Antibody Fv substitutions against a Planctomycetota glutaredoxin family protein

The target is a glutaredoxin family protein from Planctomycetota: MNKVTFFTKDCCPLCESAWFVVERLRGRLPFDVEKIDITDPGNRRWYAMYCNDIPVIHLNGREVFRHRVSERRLRELIESAEGGA

The starting Fv, numbered sequentially along each chain: VH: QVQLVQSGGEVKKPGASVKVSCKASGYTFTKGFISWVRQAPGQGLEWMGWIFPYDGRTKYAQKVQGRVSMTIDTHTSTANMELRSLRSDDTAVYYCAKEPVPTPSGPDGVGLDVWGQGTTVTVSS VL: DVVMTQSPLSLPVTLGQPASISCRSSQSLDHKYFGTALSWFQQRPGQSPRRLIYKASTRASGVPDRFSGSGSGTDFTLKISRVEAEDVGVYYCMQTYGFSFTFGGGTKVEIK

A model of the two together, with the target as the first chain:
Amino acid sequence: MNKVTFFTKDCCPLCESAWFVVERLRGRLPFDVEKIDITDPGNRRWYAMYCNDIPVIHLNGREVFRHRVSERRLRELIESAEGGA
Amino acid sequence: QVQLVQSGGEVKKPGASVKVSCKASGYTFTKGFISWVRQAPGQGLEWMGWIFPYDGRTKYAQKVQGRVSMTIDTHTSTANMELRSLRSDDTAVYYCAKEPVPTPSGPDGVGLDVWGQGTTVTVSS
Amino acid sequence: DVVMTQSPLSLPVTLGQPASISCRSSQSLDHKYFGTALSWFQQRPGQSPRRLIYKASTRASGVPDRFSGSGSGTDFTLKISRVEAEDVGVYYCMQTYGFSFTFGGGTKVEIK
């Protein structure tokens, strides 16, 4: 099962826009989603890494987007990873 | 080369405040957490708190909460620690130390990789 | 806060012989993303601390290979395979798993 990790924070309009794309695509393709709030206490090292760059999206542990997400491109990446299965 | 250079030693009376500075060079200052650690004479290391220079967010150790302020001057790449309402048991060497800047290959759970030379603060009447 | 317990407090050693220092944490330090959040430091007399080991077992740059770290979860060990005169000092473990960092109480290594 493909896994999408979504790095975000509260009060982030770009994050809200990107999350909408991820939720729409999850309604059409099977994949797991993990949402990581980089401002949570246990995530301070993610905060150091991505504080300027959220939202950041990983597919199967690899960064594929930062700042904005293309629904078409994310779909293609997920479908390509499924096709390999 | 990566360096943390601290301000000189100070002698203070009880009830006063002290401000120790830590000037960083040789790395991306805004992306590495800075911790302050003190060591009373003959004692172990005591973590006091950290500050993230990018936005100035902090976490203070409970023992010093309410008396300490950590700040950043990004123009001069300097971290400052102020300790107020000094007591004789605040006599110690105060160190700044940094965490490594995270890399794209993943964040690194590495602790404090570079330390300043230390600043002796003596509190006596 | 995570409590860090070091033993022994004092470790007299013979030059050329091995030394072993133990550190135990009150909770697991194994982090899903960041590895095991335990570091070891050496403080020689009159000097700033120096990082020896991070992620429980990774030697920092410039640290001699006679130093090694091991352990996971809550139990950790620093070993010196052959003690040299320059290894005199106090050794500290430190956890960085939580919000607040915590040092062990220190182990003083001295030549007998």

All structures and outcomes here come from comparing predicted interfaces, and none is measured.

1. Changing heavy-chain phenylalanine 52 to valine is predicted to impair binding. Phe52 rests against target Tyr47, Ala48 and Cys51, and a short, branched valine probably cannot cover the same surface. The candidate cannot be placed reliably on the target, so this explanation is tentative. The starting design remains the parent sequence.

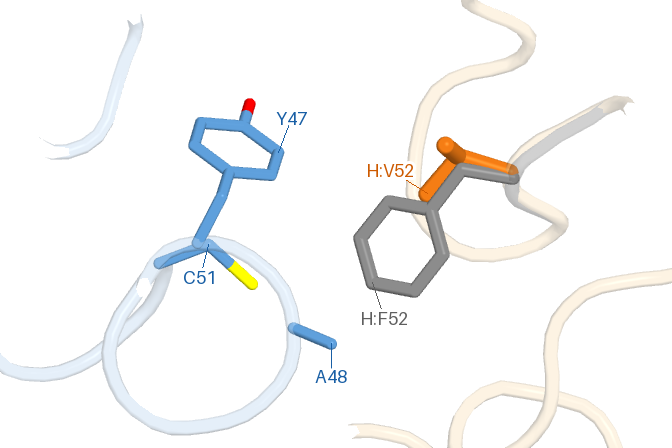
Heavy-chain phenylalanine 52 (gray) to valine (orange), overlaid on the parent's pose, with target Tyr47, Ala48 and Cys51 in blue. These views use one predicted model apiece and draw its polar contacts as dashes; only those that persist from model to model count as bonds in the text.

2. With heavy-chain aspartate 55 changed to tyrosine, the candidate ranks about the same. Asp55 touches and hydrogen-bonds to target Tyr47, whereas Tyr55 bonds to target Asp53 in a shifted pose. Heavy-chain Arg57, Pro102 and Pro104 gain packing, but heavy-chain Phe52 leaves target Tyr47, and heavy-chain Tyr54 loses its hydrogen bond to target Asn52. Gains and losses appear to cancel, and the substitution is not kept.

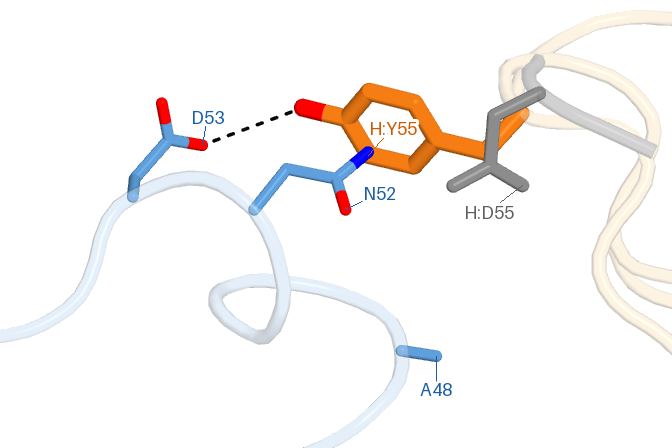
Heavy-chain aspartate 55 to tyrosine, with the parent overlaid on the new pose, near target Ala48, Asn52 and Asp53.

3. Heavy-chain glycine 109 to tyrosine, together with light-chain phenylalanine 101 to aspartate, is predicted to improve binding. Gly109 only grazes target Arg45, while Tyr109 lies against it. Light-chain Asp101 replaces ring packing on target Arg44 with a salt bridge. Arginine offers both a flat surface and a positive charge, so either substitution could help, and their effects cannot be separated. Nearby contacts rearrange, and heavy-chain Asp108 loses its backbone hydrogen bond to target Arg45. Both substitutions enter the parent sequence.

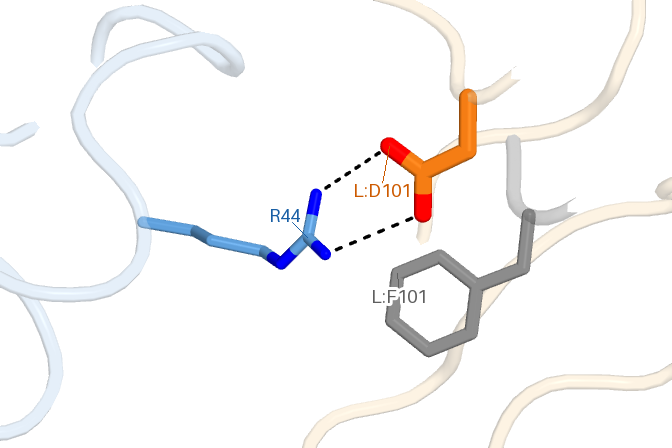
Light-chain phenylalanine 101 to aspartate, beside target Arg44.

4. A candidate combining heavy-chain arginine 57 to serine with light-chain tyrosine 33 to threonine is predicted to bind more weakly. Arg57 hydrogen-bonds to the backbone of target Thr39 and packs against Thr39 and Tyr47, but serine makes no lasting contact. Light-chain Thr33 still touches target Trp46 but lacks the tyrosine's hydrogen bonds to target Thr5 and Glu34. Lost reach at either position could be responsible, and neither substitution is kept.

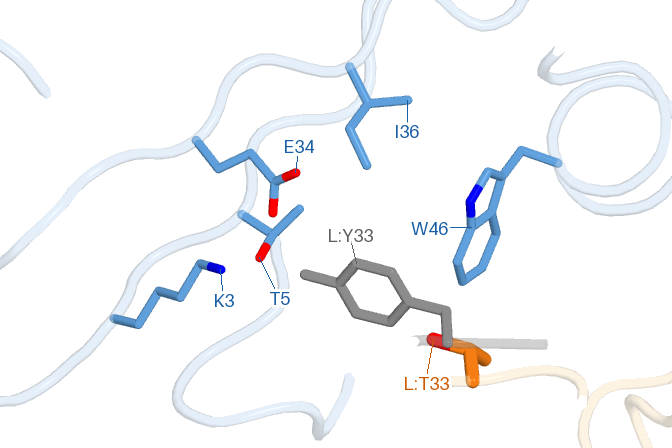
Light-chain tyrosine 33 to threonine, with target Thr5, Glu34 and Trp46.

5. Pairing heavy-chain phenylalanine 33 to aspartate with heavy-chain glutamate 99 to histidine is expected to hurt. Asp33 forms a salt bridge with target Arg44 but gives up the ring's packing against Arg44 and Ala48. Heavy-chain His99 only hydrogen-bonds to target Arg44, where glutamate pairs with the charges of both Arg44 and Arg45. The new salt bridge apparently does not repay these combined losses, and the parent sequence stays.

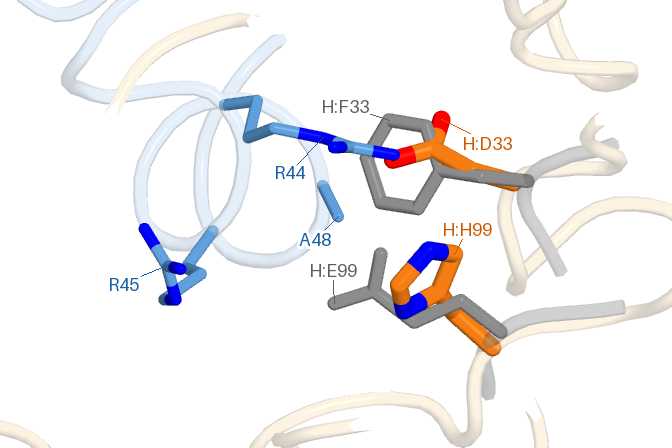
Heavy-chain phenylalanine 33 to aspartate and glutamate 99 to histidine, with target Arg44, Arg45 and Ala48.

6. Light-chain phenylalanine 99 to tryptophan gives a candidate that is predicted to bind more tightly. Phe99 sits on the target loop at Pro41 and Gly42. Trp99 instead packs against target Thr39, Arg44 and Tyr47, hydrogen-bonds to the Asp40 backbone, and bonds to Arg44 through its own backbone. The larger ring, with an NH donor that phenylalanine lacks, seems suited to spanning loop and helix, although heavy-chain Arg57 loses its hold on target Thr39. The substitution is carried forward.

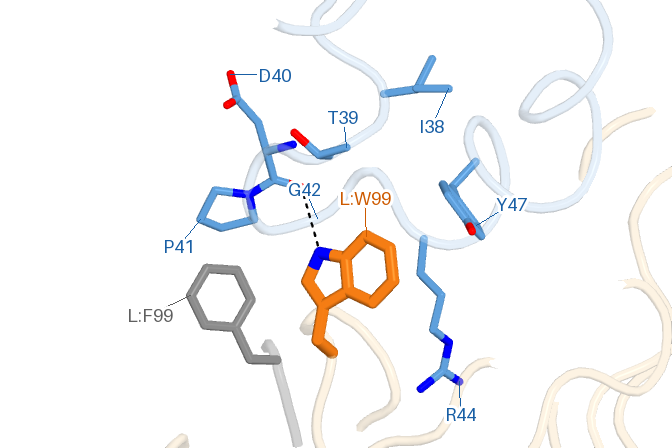
Light-chain phenylalanine 99 to tryptophan, with the parent overlaid on the new pose, near target Thr39, Asp40, Pro41, Arg44 and Tyr47.

7. Changing heavy-chain tyrosine 54 to asparagine is expected to help. Tyr54 packs against target Cys51 and Asn52 and hydrogen-bonds to Asn52, and the asparagine keeps only the hydrogen bond. Light-chain His31 also loses a bond to target Asn43. A compact polar group may fit more easily beside this target loop, but the contacts alone do not explain the gain. Heavy-chain Asn54 joins the parent sequence.

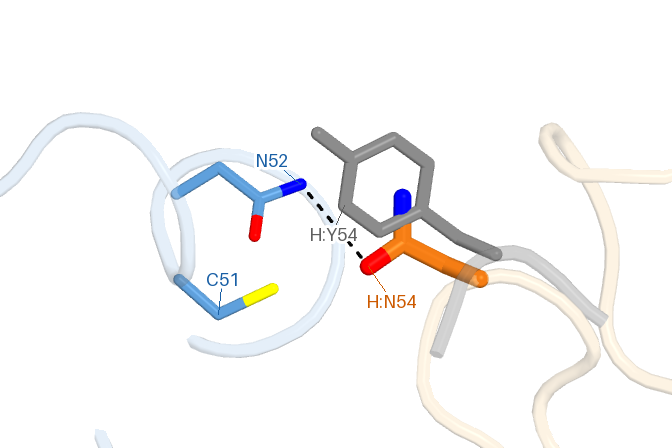
Heavy-chain tyrosine 54 to asparagine, beside target Cys51 and Asn52.

8. With light-chain tyrosine 33 changed to leucine, the candidate ranks far worse. Tyr33 hydrogen-bonds to Lys3 and Glu34 on the target's strands and packs against target Glu34, Ile36 and Trp46. Leucine retains the hydrophobic contacts with Ile36 and Trp46 but has no polar tip, and heavy-chain Val101 also comes away from target Ala48 and Met49. Hydrophobic packing alone seems insufficient on this mixed surface, and the substitution is dropped.

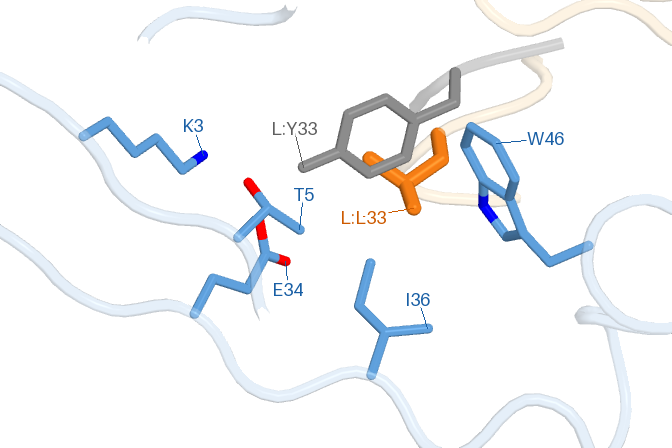
Light-chain tyrosine 33 to leucine, with target Lys3, Glu34, Ile36 and Trp46.

9. Light-chain tyrosine 33 to arginine is predicted to impair binding. Arginine is long and could in principle pair with target Glu34, yet it touches only target Trp46, losing the hydrogen bonds and the Ile36 contact. Taken with leucine and threonine, this suggests that the site favors a rigid ring holding a hydroxyl near the strands. The parent sequence keeps tyrosine.

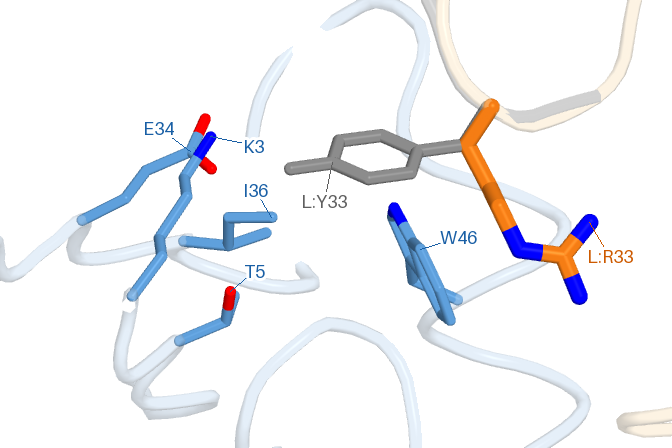
Light-chain tyrosine 33 to arginine, with target Lys3, Glu34, Ile36 and Trp46.

10. Changing light-chain serine 100 to threonine leaves predicted binding essentially unchanged. Neither residue contacts the target consistently, although light-chain Trp99 and Asp101 on either side both do. The added methyl group presumably has nothing to engage, and the substitution is not adopted.

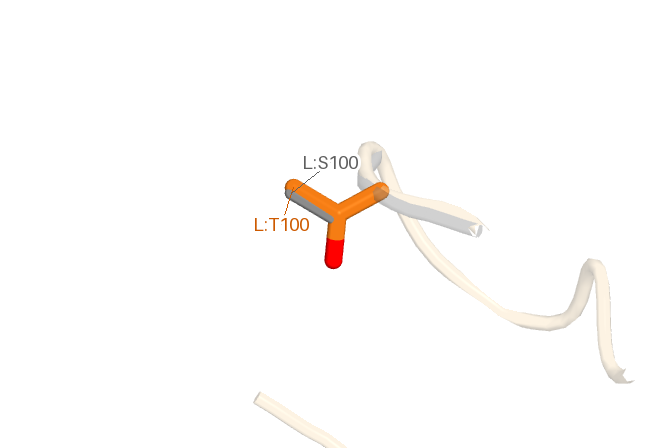
Light-chain serine 100 to threonine, with no target residue near enough to draw.

11. Light-chain tryptophan 99 to leucine makes the candidate far less likely to bind, by the model. Leucine reaches only target Pro41, giving up the packing against target Thr39, Arg44 and Tyr47 and the hydrogen bonds to Asp40 and Arg44. Heavy-chain Asn54 and Val101 lose contacts too, while heavy-chain Pro102 and Pro107 gain some. Like phenylalanine, leucine stays on the loop, which supports the idea that tryptophan's span and donor group matter. Tryptophan is retained.

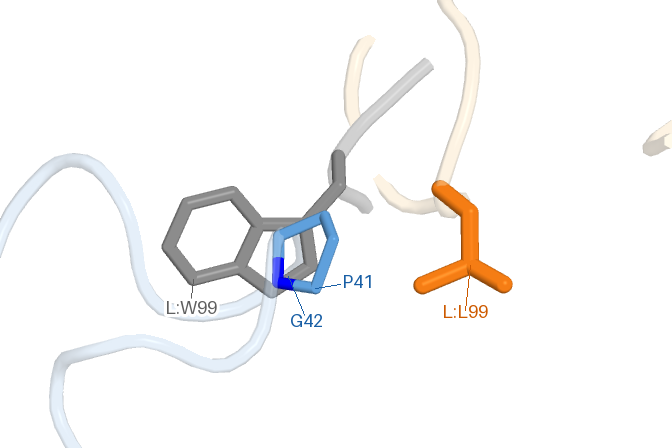
Light-chain tryptophan 99 to leucine, with the parent overlaid on the new pose, near target Pro41 and Gly42.

12. The candidate with heavy-chain glycine 32 to alanine and heavy-chain aspartate 55 to asparagine ranks about level with the parent sequence. Position 32 has no stable target contact in either form, and Asn55 preserves the hydrogen bond to target Tyr47, which suggests that this bond needs no negative charge. A backbone hydrogen bond to target Arg44 passes from light-chain Trp99 to Gly98. Neither substitution is carried forward.

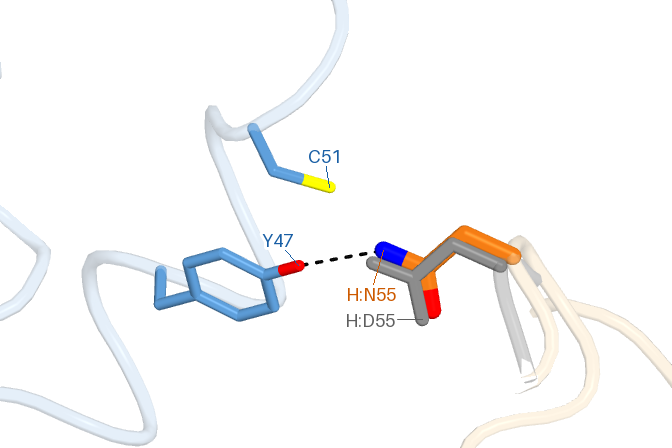
Heavy-chain aspartate 55 to asparagine, near target Tyr47 and Cys51.

13. Changing heavy-chain tyrosine 109 to methionine is expected to hurt. Tyrosine lies against target Arg45, whereas the flexible methionine finds no settled contact. Heavy-chain Pro104 and light-chain Phe34 also lose their packing against target Met49. A flat ring probably suits the arginine better than methionine or the original glycine does, and tyrosine stays in the parent sequence.

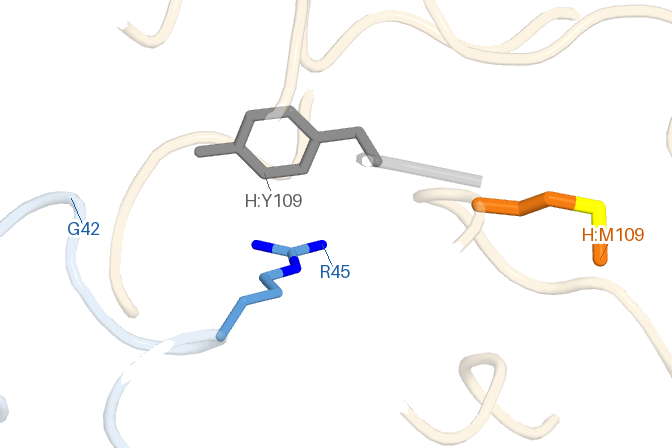
Heavy-chain tyrosine 109 to methionine, with target Gly42 and Arg45.

14. With light-chain threonine 96 changed to lysine, the candidate is predicted to bind much more weakly. Thr96 hydrogen-bonds to target Arg45 through both side chain and backbone. Lysine loses these bonds and brings a positive charge close to target Arg44, while heavy-chain Tyr109 and Val101 lose their packing on the target helix. Repulsion and added length are both plausible causes, and the substitution is discarded.

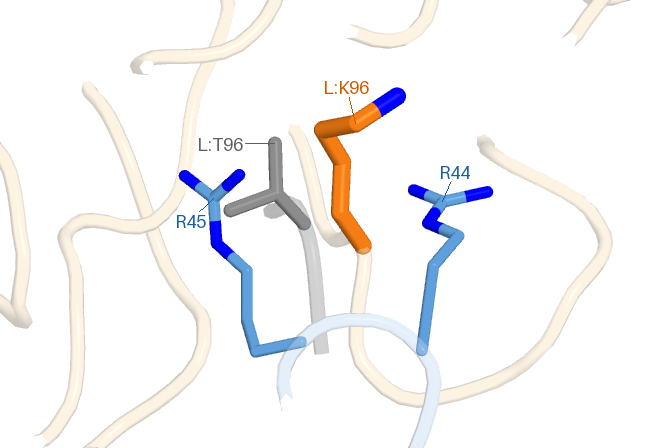
Light-chain threonine 96 to lysine, beside target Arg44 and Arg45.

15. Heavy-chain proline 104 to arginine, with heavy-chain glycine 106 to arginine, is expected to make little difference. Arg104 trades packing against target Met49 for a salt bridge with target Glu63, but also sits near the positive charge of target Arg66. Heavy-chain position 106 makes no persistent contact before or after. The attraction may be offset by repulsion and lost packing, and the parent sequence is unchanged.

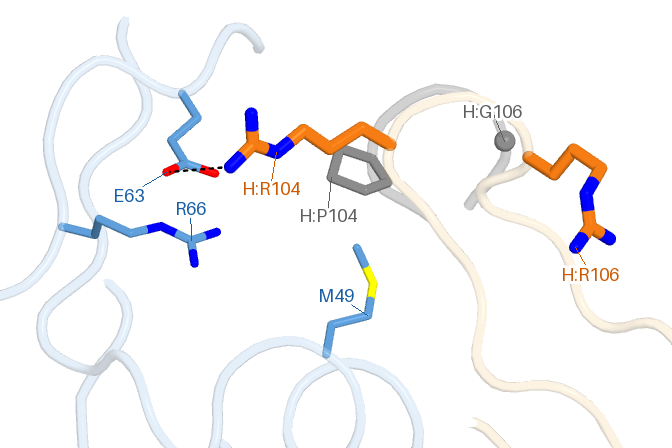
Heavy-chain proline 104 to arginine and glycine 106 to arginine, with target Met49, Glu63 and Arg66.

16. Heavy-chain glutamate 99 to tryptophan makes the candidate less likely to bind, by the model. The ring packs against target Arg44, but the salt bridges to Arg44 and Arg45 disappear, as does packing by heavy-chain Val101 and Pro104. Together with the histidine in candidate 5, this points to a preference for negative charge at this position. Glutamate is kept.

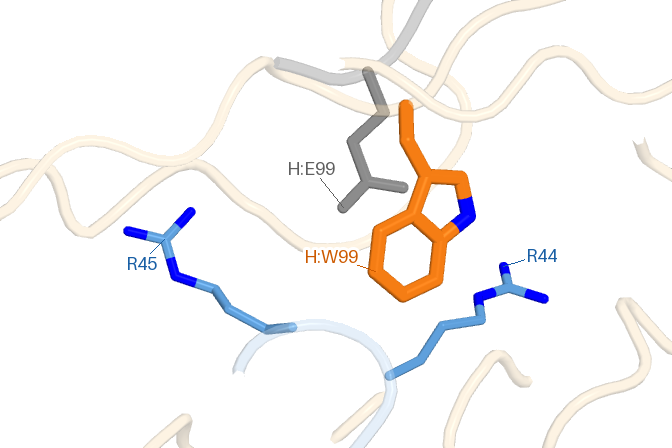
Heavy-chain glutamate 99 to tryptophan, beside target Arg44 and Arg45.

17. Changing light-chain threonine 96 to aspartate gives a candidate that ranks worse. Where threonine hydrogen-bonds to target Arg45, aspartate makes salt bridges and backbone hydrogen bonds with both Arg44 and Arg45. However, heavy-chain Val101 leaves target Ala48 and Met49, and light-chain Tyr33 loses packing against target Glu34. The local contacts do not explain the result. Heavy-chain Glu99 and light-chain Asp101 already serve these arginines, so burying another charge may cost more than it returns. Threonine stays.

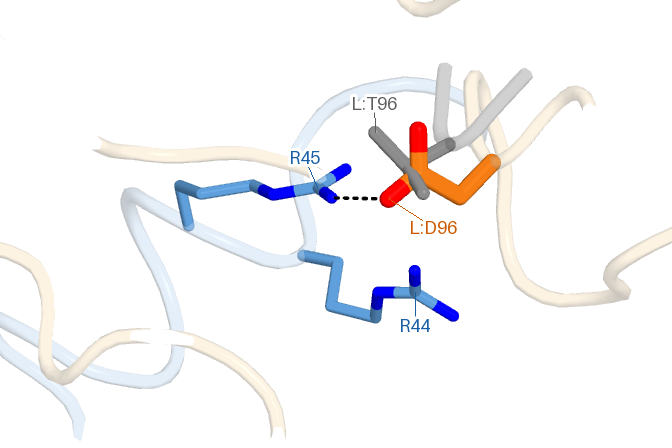
Light-chain threonine 96 to aspartate, beside target Arg44 and Arg45.

The best design overall is candidate 7, which carries heavy-chain tyrosine 54 to asparagine and glycine 109 to tyrosine, with light-chain phenylalanine 99 to tryptophan and phenylalanine 101 to aspartate. It ranks far better than the starting design, and its interface is predicted with moderate confidence.

Its sequence is: VH: QVQLVQSGGEVKKPGASVKVSCKASGYTFTKGFISWVRQAPGQGLEWMGWIFPNDGRTKYAQKVQGRVSMTIDTHTSTANMELRSLRSDDTAVYYCAKEPVPTPSGPDYVGLDVWGQGTTVTVSS VL: DVVMTQSPLSLPVTLGQPASISCRSSQSLDHKYFGTALSWFQQRPGQSPRRLIYKASTRASGVPDRFSGSGSGTDFTLKISRVEAEDVGVYYCMQTYGWSDTFGGGTKVEIK

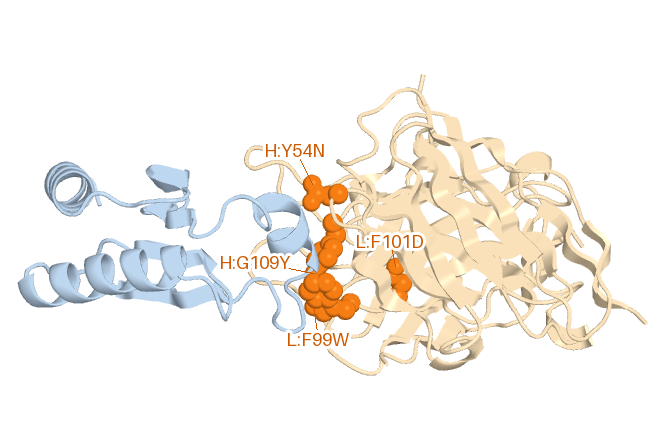
The whole final complex, with the target pale blue, the binder pale orange and side chains that differ from the start as orange spheres.

The predictions favor a binder that surrounds target Arg44 and Arg45 with both acids and rings. Heavy-chain Glu99 and light-chain Asp101 supply the charge, heavy-chain Phe33, Trp50 and Tyr109 supply flat surfaces, and a small, neutral light-chain Thr96 adds hydrogen bonds. Light-chain position 99 does best with tryptophan, which links the target loop at Thr39 and Asp40 to the helix. Light-chain position 33 does best with tyrosine, whose ring covers target Ile36 and Trp46 while its hydroxyl reaches Lys3 and Glu34.

Further along the target, the predictions favor an aromatic heavy-chain Phe52 against Tyr47 and Ala48, and a compact polar heavy-chain Asn54 facing Asn52. Packing of heavy-chain Val101 against target Ala48 and Met49 also looks worth preserving, since many lower-ranked candidates lose it, although no substitution tests it directly.

The changes predicted to hurt, and so to be avoided, are replacing the rings at heavy-chain 52 and 109 or light-chain 33 and 99 with non-aromatic side chains, removing the acid at heavy-chain 99, and placing a charge of either sign, especially a positive one, at light-chain 96. An added salt bridge does not reliably improve predicted binding when it displaces existing packing.